# Nanobody design against a four helix bundle protein

The target is a four helix bundle protein from Campylobacterales, possibly a single domain of it: MGVSKEENSKRLRYIRLLGRFISGIIAWLSKADHPTKEQYDQKVDMNFRFLEKNEAVKLYKDEYTELEALGQKILDFRAGDETIETIKEELFYAQNQLEKRINARRYKKSKHDNHANDGW

The starting nanobody, numbered sequentially along its chain: DVQLQESGGGLVQAGGSLRLSCAASGSVDDFSKMGWWRQAPGKEREFVARITSGGIKRLADSVKGRFTISIDSAENTLALQMNRLKPEDTAVYYCFALNSRVYWGQGTQVTVSS

This is the structural model for those sequences.
């Protein structure tokens, strides 16, 4: 017996919101003009509180480990001595690596799906 | 909710030592990072040191070689050993800890007289 449709929907919504949290912080860093570490900490805290309002489920099984790690990296820069420029460099690099991995999976899946209808 | 309480501050002559402690109401093992910032009168807050849950330490250049940061899991405390203190180390020292939120202590005064 699997999880209910309602539970699965909540898990997928949480994963989607985690992705929006990550991309939202990185987009803000890309657009902000000379942001301070205090502004970084406040922005991260504010946006993460929105994510926390959703019911927490254990959605970070093996297949979501990289997304969870990136979110944790954003959280871990708070109260630290890293410059905004260092934070931008590390997060942009991590995001690019995640996008490359996702795109590689999509390419392999799309190629496989083109052949999947040969059989039933 | 997590509460942090610093102790160990005080008055010391230059060249002396102090050990600051930060007691946490939650387990120190549940934080991804803990550390110290300080603020001298009329100055902006200054990073001092932090330690990650994996034990990786970072200290500000101004205190490297003089300060040591550590976690005592048995006592559930974060510590800052401060050696060879200088008058410019005079400040209020604040501990911090973070998990999903960032928590700060109320601060402890360190005064280094010449």
């Amino acid at each position: 017996m699997g999880v209910s449709k309602e539970e699965n929907s909540k898990r997928l919504r949480y994963i989607r919101l985690l992705g929006r949290f990550i991309s939202g912080i990185i987009a803000w860093l890309s657009k902000a003009d000379h942001p301070t570490k205090e502004q970084y900490d406040q922005k991260v805290d504010m946006n993460f509180r929105f994510l926390e309002k959703n019911e927490a489920v254990k959605l970070y099984k093996d297949e979501y480990t990289e997304l969870e790690a990136l979110g944790q990296k954003i959280l871990d820069f708070r109260a630290g001595d890293e410059t905004i420029e260092t934070i931008k460099e590390e997060l942009f690099y991590a995001q690019n690596q995640l996008e490359k991995r996702i795109n590689a999976r999509r390419y392999k899946k799309s190629k496989h799906d083109n052949h999947a209808n040969d059989g039933w | 909710d997590v509460q942090l309480q610093e102790s160990g501050g005080g008055l010391v002559q230059a060249g002396g030592s102090l050990r600051l402690s930060c007691a946490a109401s939650g387990s120190v093992d549940d934080f991804s990072k803990m550390g110290w910032w300080r603020q001298a009168p009329g100055k902006e807050r200054e990073f001092v040191a932090r330690i990650t849950s994996g034990g990786i330490k970072r200290l500000a250049d101004s205190v490297k070689g003089r300060f040591t940061i550590s976690i005592d899991s048995a006592e559930n405390t974060l510590a800052l050993q401060m050696n060879r203190l200088k008058p410019e180390d005079t400040a209020v020292y604040y501990c911090f800890a973070l998990n999903s939120r960032v928590y700060w202590g109320q601060g402890t005064q360190v005064t280094v007289s010449s």

All structures and effects on binding described here come from computation, not from experiment.

## The CDRs along the target's Asp76 to Glu82

Trial 1 makes R58Q in the nanobody's CDR2, where Arg58 forms a salt bridge with the target's Asp81. The mutation is predicted to be very harmful, and the variant cannot be placed reliably on the target. Glutamine is polar but neutral, so the missing charge is the likely cause.

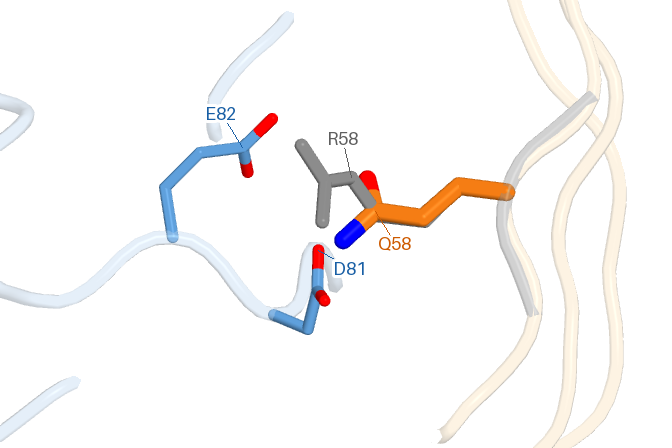
R58Q overlaid on the earlier pose near the target's Asp81 and Glu82, with the old side chain gray, the new one orange and target residues blue. Here and below, any dashes link polar atoms that lie close in one sampled model; some don't hold up in repeat predictions, and the text doesn't count them.

Trial 2 combines K33R in CDR1 with L98H, N99V and R101Y in CDR3. Lys33 hydrogen-bonds to the backbone of the target's Asp76, and Leu98 rests against its Asp76 and Arg78. The backbone of Asn99 bonds to that same Arg78, while Arg101 lies near a like charge, the target's Arg49. Together the mutations are expected to reduce affinity sharply. No dependable complex emerges, and none of the four can be singled out.

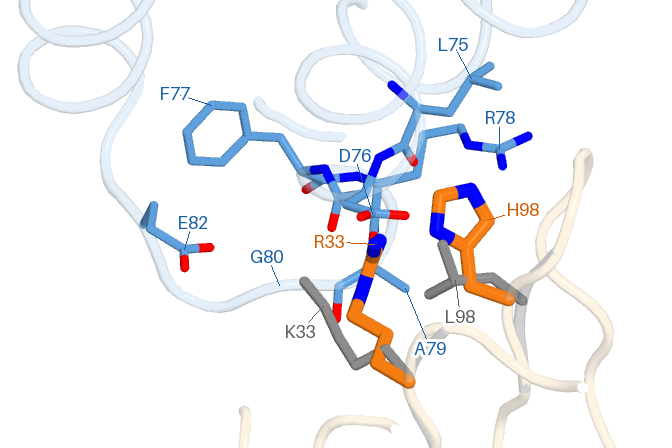
K33R and L98H overlaid on the earlier pose, with the target's Asp76, Arg78 and Glu82.

Trial 3 introduces R58Y, N99F, S100L and V102Y. Arg58 pairs with the target's Asp81, and the other three all contact its Arg78. Ser100 also touches the target's Phe48 and hydrogen-bonds to its Glu52. This set is predicted to be very harmful, leaving the binding position uncertain. Losing the charge at 58 might be enough, although three bulkier side chains could also crowd CDR3.

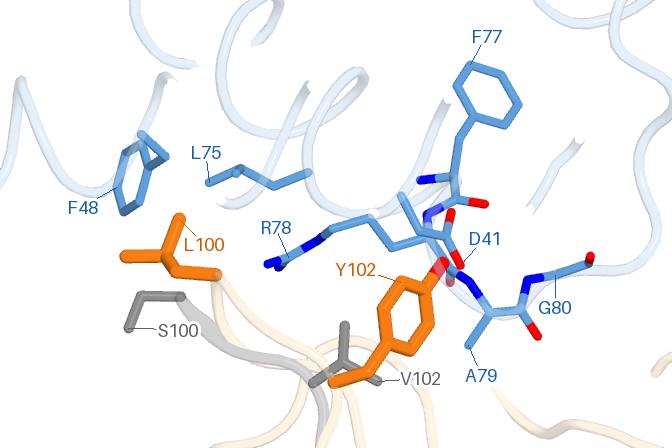
S100L and V102Y overlaid on the earlier pose, with the target's Phe48, Arg78 and Ala79.

## CDR1 and the target's Gln72 and Asp76

In trial 4, S32V replaces a serine that hydrogen-bonds to the target's Asp76. It is expected to reduce affinity greatly, and the modelled pose becomes unreliable. Valine has no hydroxyl to offer the carboxylate, which suggests that this hydrogen bond matters.

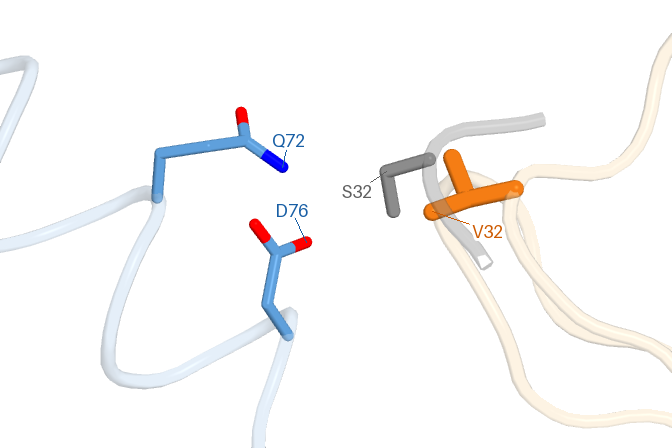
S32V beside the target's Gln72 and Asp76.

Trial 5 pairs S32T with K33R, changing the two CDR1 residues that hydrogen-bond to the target's Asp76. The pair is predicted to be very helpful and becomes the best design so far. Thr32 keeps its bond and adds contact with the target's Gln72. Arg33 keeps the bond to the Asp76 backbone, lies against that residue and forms a salt bridge with the target's Glu82. The binder's Arg50 gains bridges to Asp81 and Glu82, while its Leu98 loses contact with Arg78.

Threonine has valine's shape but serine's hydroxyl, and arginine spreads its charge over a broader tip than lysine. Both plausibly suit this acidic surface, though their contributions are not separated.

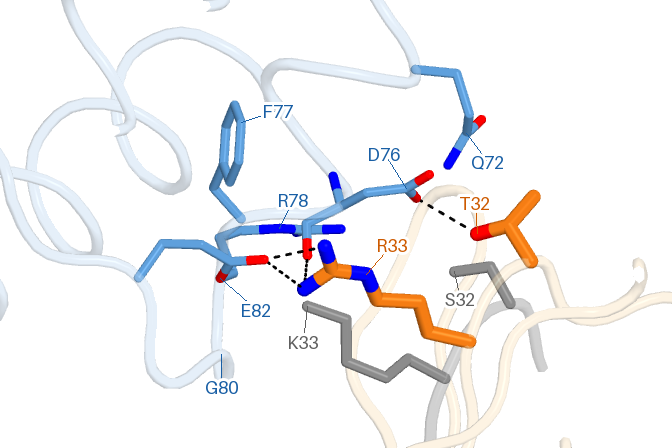
S32T and K33R with the target's Gln72, Asp76 and Glu82.

## CDR3 and the target's Phe48, Arg78 and Ala79

Trial 6 shortens a side chain that leans on the target's Asp76, with L98V. The mutation is expected to enhance affinity and is carried forward. Val98 only grazes the target's Leu75, Asp76 and Arg78. Elsewhere, the binder's Thr32 gains a hydrogen bond to the target's Gln72 and its Arg101 a salt bridge to Glu52, while its Arg50 loses the bridge to Asp81. The benefit may be indirect, with a side chain that branches near the backbone letting the loops settle differently.

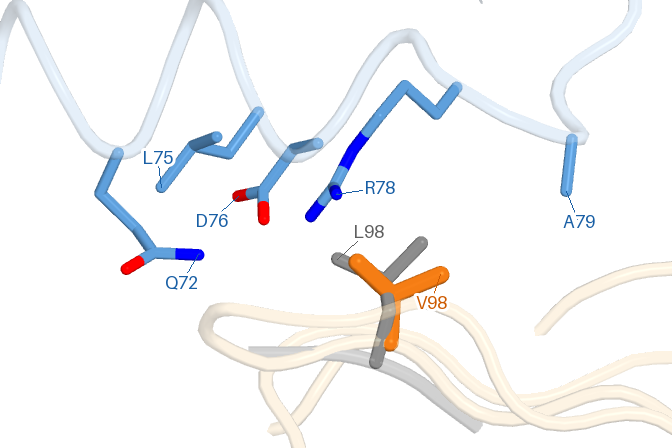
L98V with the target's Leu75, Asp76 and Arg78.

F96Y, in trial 7, adds a hydroxyl to the ring that sits against the target's Ala79. In this background it is predicted to be very harmful, and no trustworthy pose is found. The contacts do not explain why so small an addition costs so much.

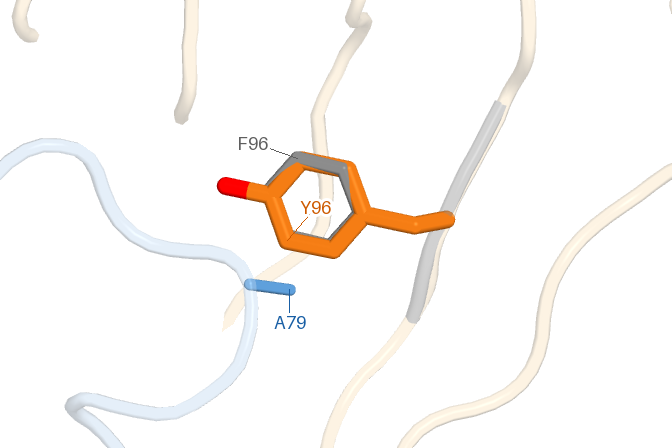
F96Y overlaid on the earlier pose beside the target's Ala79.

Trial 8 makes T32Q, R33H, N99F and V102Y. The two CDR1 residues engage the target's Gln72, Asp76 and Glu82. Asn99 bonds through its backbone to the target's Gln72 and Arg78, and Val102 touches that arginine. The combination is expected to reduce affinity severely, with no clear binding mode. Histidine is mostly neutral and may fail to pair with Glu82, but any of the four could contribute.

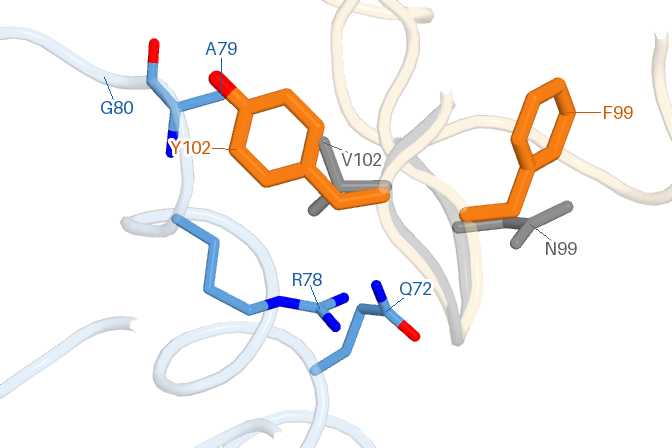
N99F and V102Y overlaid on the earlier pose, with the target's Gln72, Arg78 and Ala79.

Trial 9 joins V98A to S100F. Val98 brushes the target's Leu75, Asp76 and Arg78, while Ser100 touches its Phe48 and makes a backbone bond to Arg78. The pair is predicted to be very harmful, and the nanobody finds no convincing position. Alanine may give the loop too little support, or a rigid ring may not fit beside Phe48.

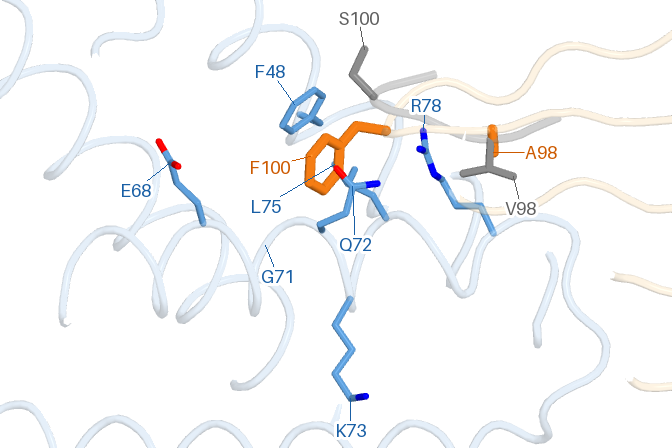
V98A and S100F overlaid on the earlier pose, with the target's Phe48, Leu75 and Arg78.

Trial 10 changes that serine alone, with S100D, at its contact with the target's Phe48 and Arg78. Affinity is expected to fall steeply, and the pose is in doubt. The new carboxylate would lie near a hydrophobic ring and the target's Glu52, so poor solvation and charge repulsion are both plausible.

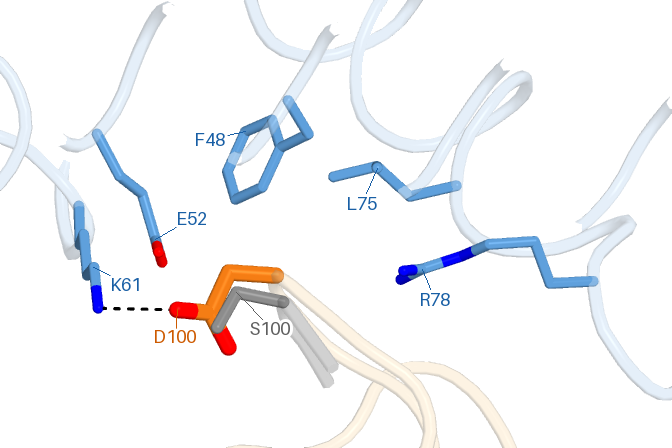
S100D with the target's Phe48, Glu52 and Arg78.

## CDR1 and CDR3 around the target's acidic residues

Trial 11 combines T32S, R33K, R58K and R101Y. Thr32 bonds to the target's Gln72 and Asp76, and the three arginines pair with its Glu82, Asp81 and Glu52, respectively. The set is predicted to be harmful. Ser32 keeps only the Asp76 bond, and Lys33 bonds to the target's backbone at Asp76 and Arg78 without bridging to Glu82. Lys58 still pairs with Asp81, while Tyr101 lies against the target's Arg49 and Glu52 and hydrogen-bonds to the latter.

The binder's Arg50 also loses Glu82, and its Asn99 loses Gln72. The weakened network around those two target residues may explain the decline.

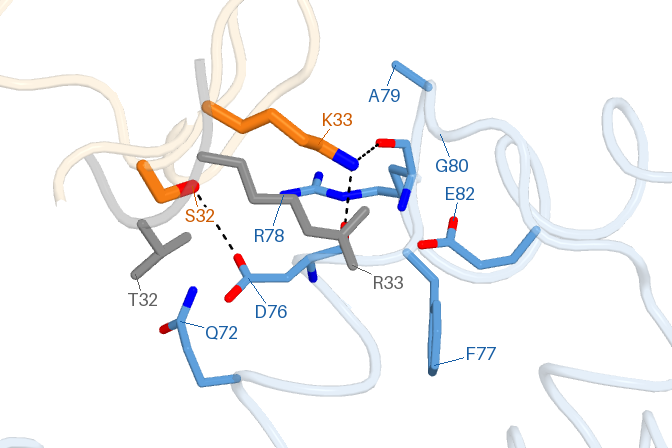
T32S and R33K with the target's Gln72, Asp76 and Glu82.

In trial 12, T32E and R33F replace the CDR1 pair that holds the target's Gln72, Asp76 and Glu82. They are expected to reduce affinity heavily, and no credible complex is modelled. Adding a negative charge and removing a positive one probably suits this acidic patch poorly.

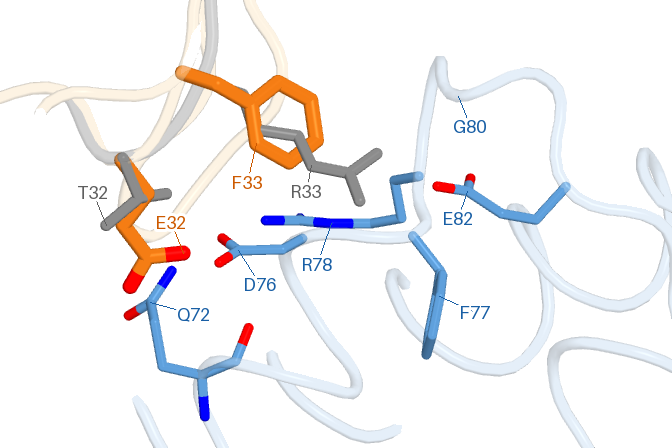
T32E and R33F overlaid on the earlier pose, with the target's Gln72, Asp76 and Glu82.

Trial 13 installs four amides: T32N, S100N, R101N and V102Q. The old residues contact the target's Gln72 and Asp76, its Phe48 and Arg78, its Glu52, and its Arg78, respectively. The result is predicted to be very harmful, with the placement unresolved. Amides can hydrogen-bond, but may not substitute for the charge at 101 or the nonpolar contact at 102.

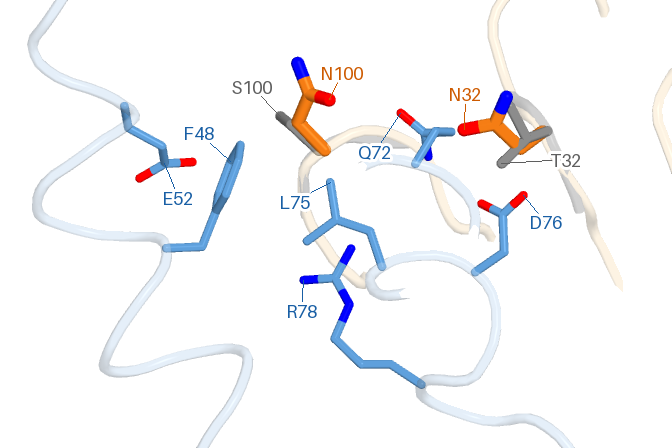
T32N and S100N overlaid on the earlier pose, with the target's Phe48, Gln72 and Asp76.

## The CDR3 loop and neighbouring positions

Trial 14 uses N99G to remove the side chain from a residue whose backbone bonds to the target's Gln72 and Arg78. This is expected to reduce affinity substantially. Gly99 keeps only the Arg78 bond, the binder's Ser100 leaves the target's Phe48, and its Arg101 ends up near the target's like-charged Arg49. Asparagine may therefore help shape the loop, even though its contacts with the target use the backbone.

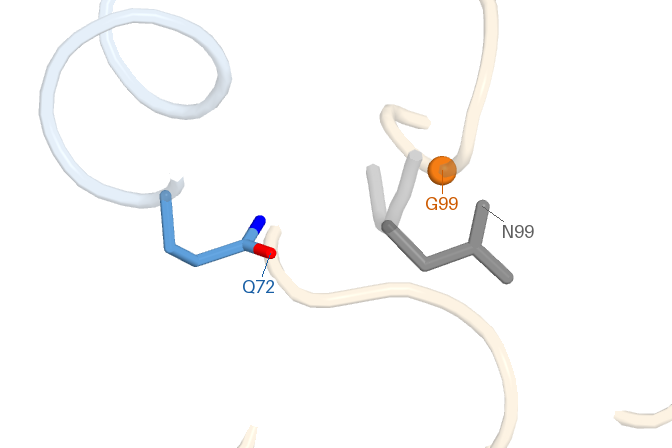
N99G beside the target's Gln72.

Trial 15 brings together I56T, F96Y, V98I and S100K. Ile56, in CDR2, has no lasting contact with the target. Phe96 touches the target's Ala79, Val98 skims its Leu75, Asp76 and Arg78, and Ser100 meets its Phe48 and Arg78. The combination is predicted to be helpful and becomes the best design so far.

Thr56 stays clear of the target, and Tyr96 keeps the Ala79 contact. Ile98 now fits against Asp76 and Arg78, while Lys100 retains both the Phe48 contact and the backbone bond. Fuller packing and added positive charge may help, but no mutation can take sole credit. F96Y was predicted to be very harmful alone, so its effect appears to depend on the accompanying changes.

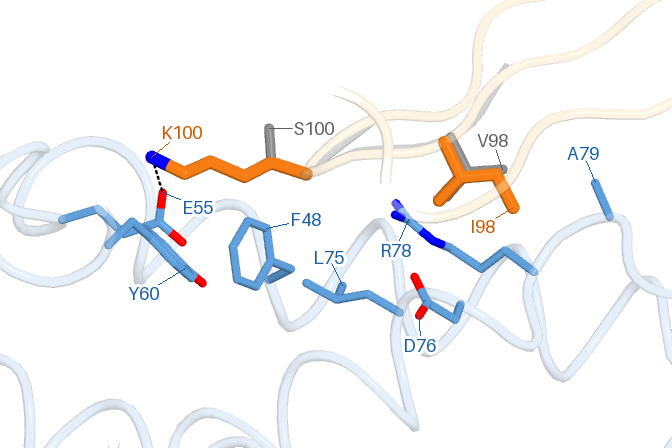
V98I and S100K with the target's Phe48, Asp76 and Arg78.

Trial 16 makes four reversions: T32S, T56I, I98V and K100S. Thr32 bonds to the target's Gln72 and Asp76, Thr56 has no regular partner, Ile98 touches its Asp76 and Arg78, and Lys100 meets its Phe48 and Arg78. A large reduction in affinity is expected, and the pose is no longer dependable. This is the trial 7 variant with serine at 32, consistent with Tyr96 needing one or more of the mutations it arrived with.

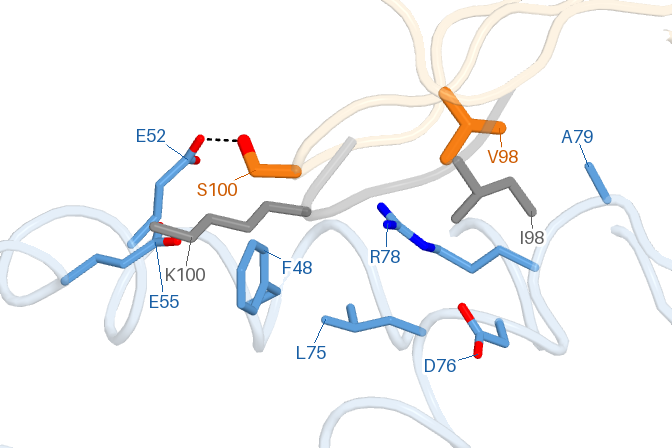
I98V and K100S with the target's Phe48, Asp76 and Arg78.

## Arg33 and the target's loop around Glu82

Trial 17 makes R33W, R50G, I98Y and N99L. Arg33 pairs with the target's Glu82, and Arg50 here bridges both its Asp81 and Glu82. Ile98 and Asn99 contact the target's Arg78, along with Asp76 and Gln72, respectively. These mutations are predicted to be very harmful, yielding no reliable arrangement. Losing both partners of Glu82 is a likely factor, possibly compounded by the new bulk.

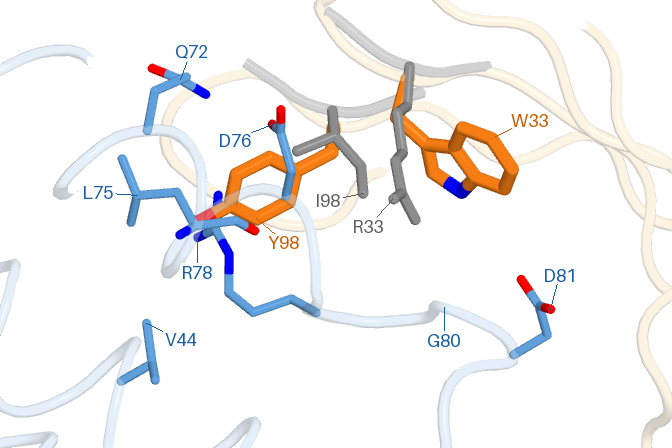
R33W and I98Y overlaid on the earlier pose, with the target's Asp76, Arg78 and Asp81.

Trial 18 combines R33L, Y96I, I98V and N99T. Arg33 engages the target's Asp76 and Glu82, while the three CDR3 residues cover its Gln72, Asp76, Arg78 and Ala79. The set is expected to reduce affinity drastically, and the complex is poorly defined. Leucine cannot form a salt bridge, and the smaller side chains at 96 and 98 may loosen the packing.

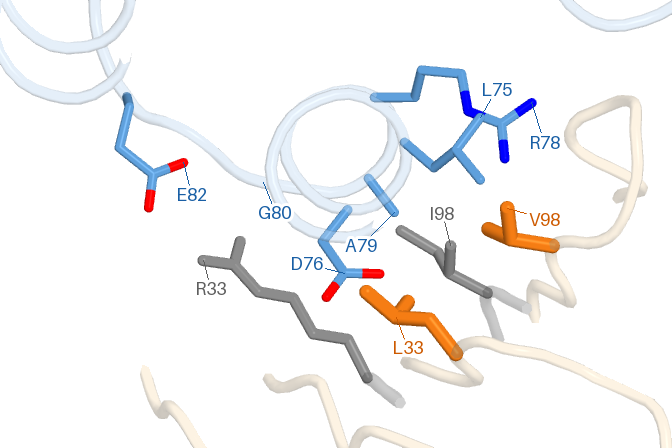
R33L and I98V with the target's Asp76, Arg78 and Glu82.

In trial 19, R33Q replaces the arginine that holds the target's Asp76 and Glu82, and V102N replaces the valine against its Arg78. The pair is predicted to be very harmful, with no well-supported pose. Glutamine lacks the charge and asparagine offers less nonpolar surface, so either could be responsible.

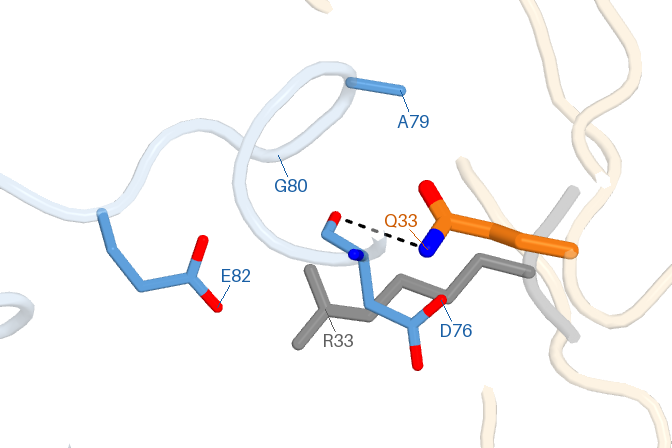
R33Q with the target's Asp76 and Glu82.

## The complete interface

The best design overall comes from trial 15 and carries S32T, K33R, I56T, F96Y, L98I and S100K. It is expected to bind far better than the starting nanobody, although confidence in the modelled interface is only moderate.

Its sequence is: DVQLQESGGGLVQAGGSLRLSCAASGSVDDFTRMGWWRQAPGKEREFVARITSGGTKRLADSVKGRFTISIDSAENTLALQMNRLKPEDTAVYYCYAINKRVYWGQGTQVTVSS

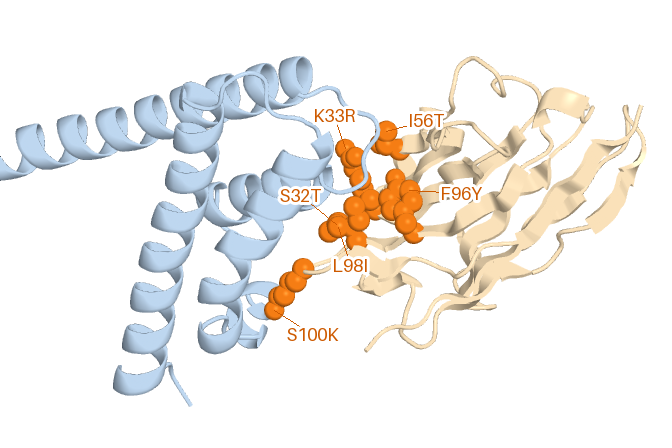
The whole final complex, with the target pale blue, the binder pale orange and the side chains that differ from the start as orange spheres.

The predictions favor positive charge facing the target's acidic residues. The binder's Arg33 pairs with Glu82, its Arg58 with Asp81, its Arg50 with both, and its Arg101 with Glu52. At binder position 32 they favor a small side chain with a hydroxyl, with threonine reaching both Gln72 and Asp76 of the target.

Around the target's Arg78 and Ala79, the favored binder has an aromatic ring at 96, a branched aliphatic residue at 98, asparagine at 99 and valine at 102. Lysine or serine at 100 can meet the target's Phe48, but Tyr96 succeeds only alongside Thr56, Ile98 and Lys100. In the framework, Trp37, Phe47 and Trp104 cover the target's loop from Ala79 to Asp81.

The clearest mutations to avoid are those predicted to be harmful alone: valine at 32, glutamine at 58, glycine at 99, aspartate at 100, and tyrosine at 96 without its companions. Uncharged residues at 33 and new aromatic rings at 98, 99, 100 or 102 also look unfavorable, though that evidence comes only from combined mutations.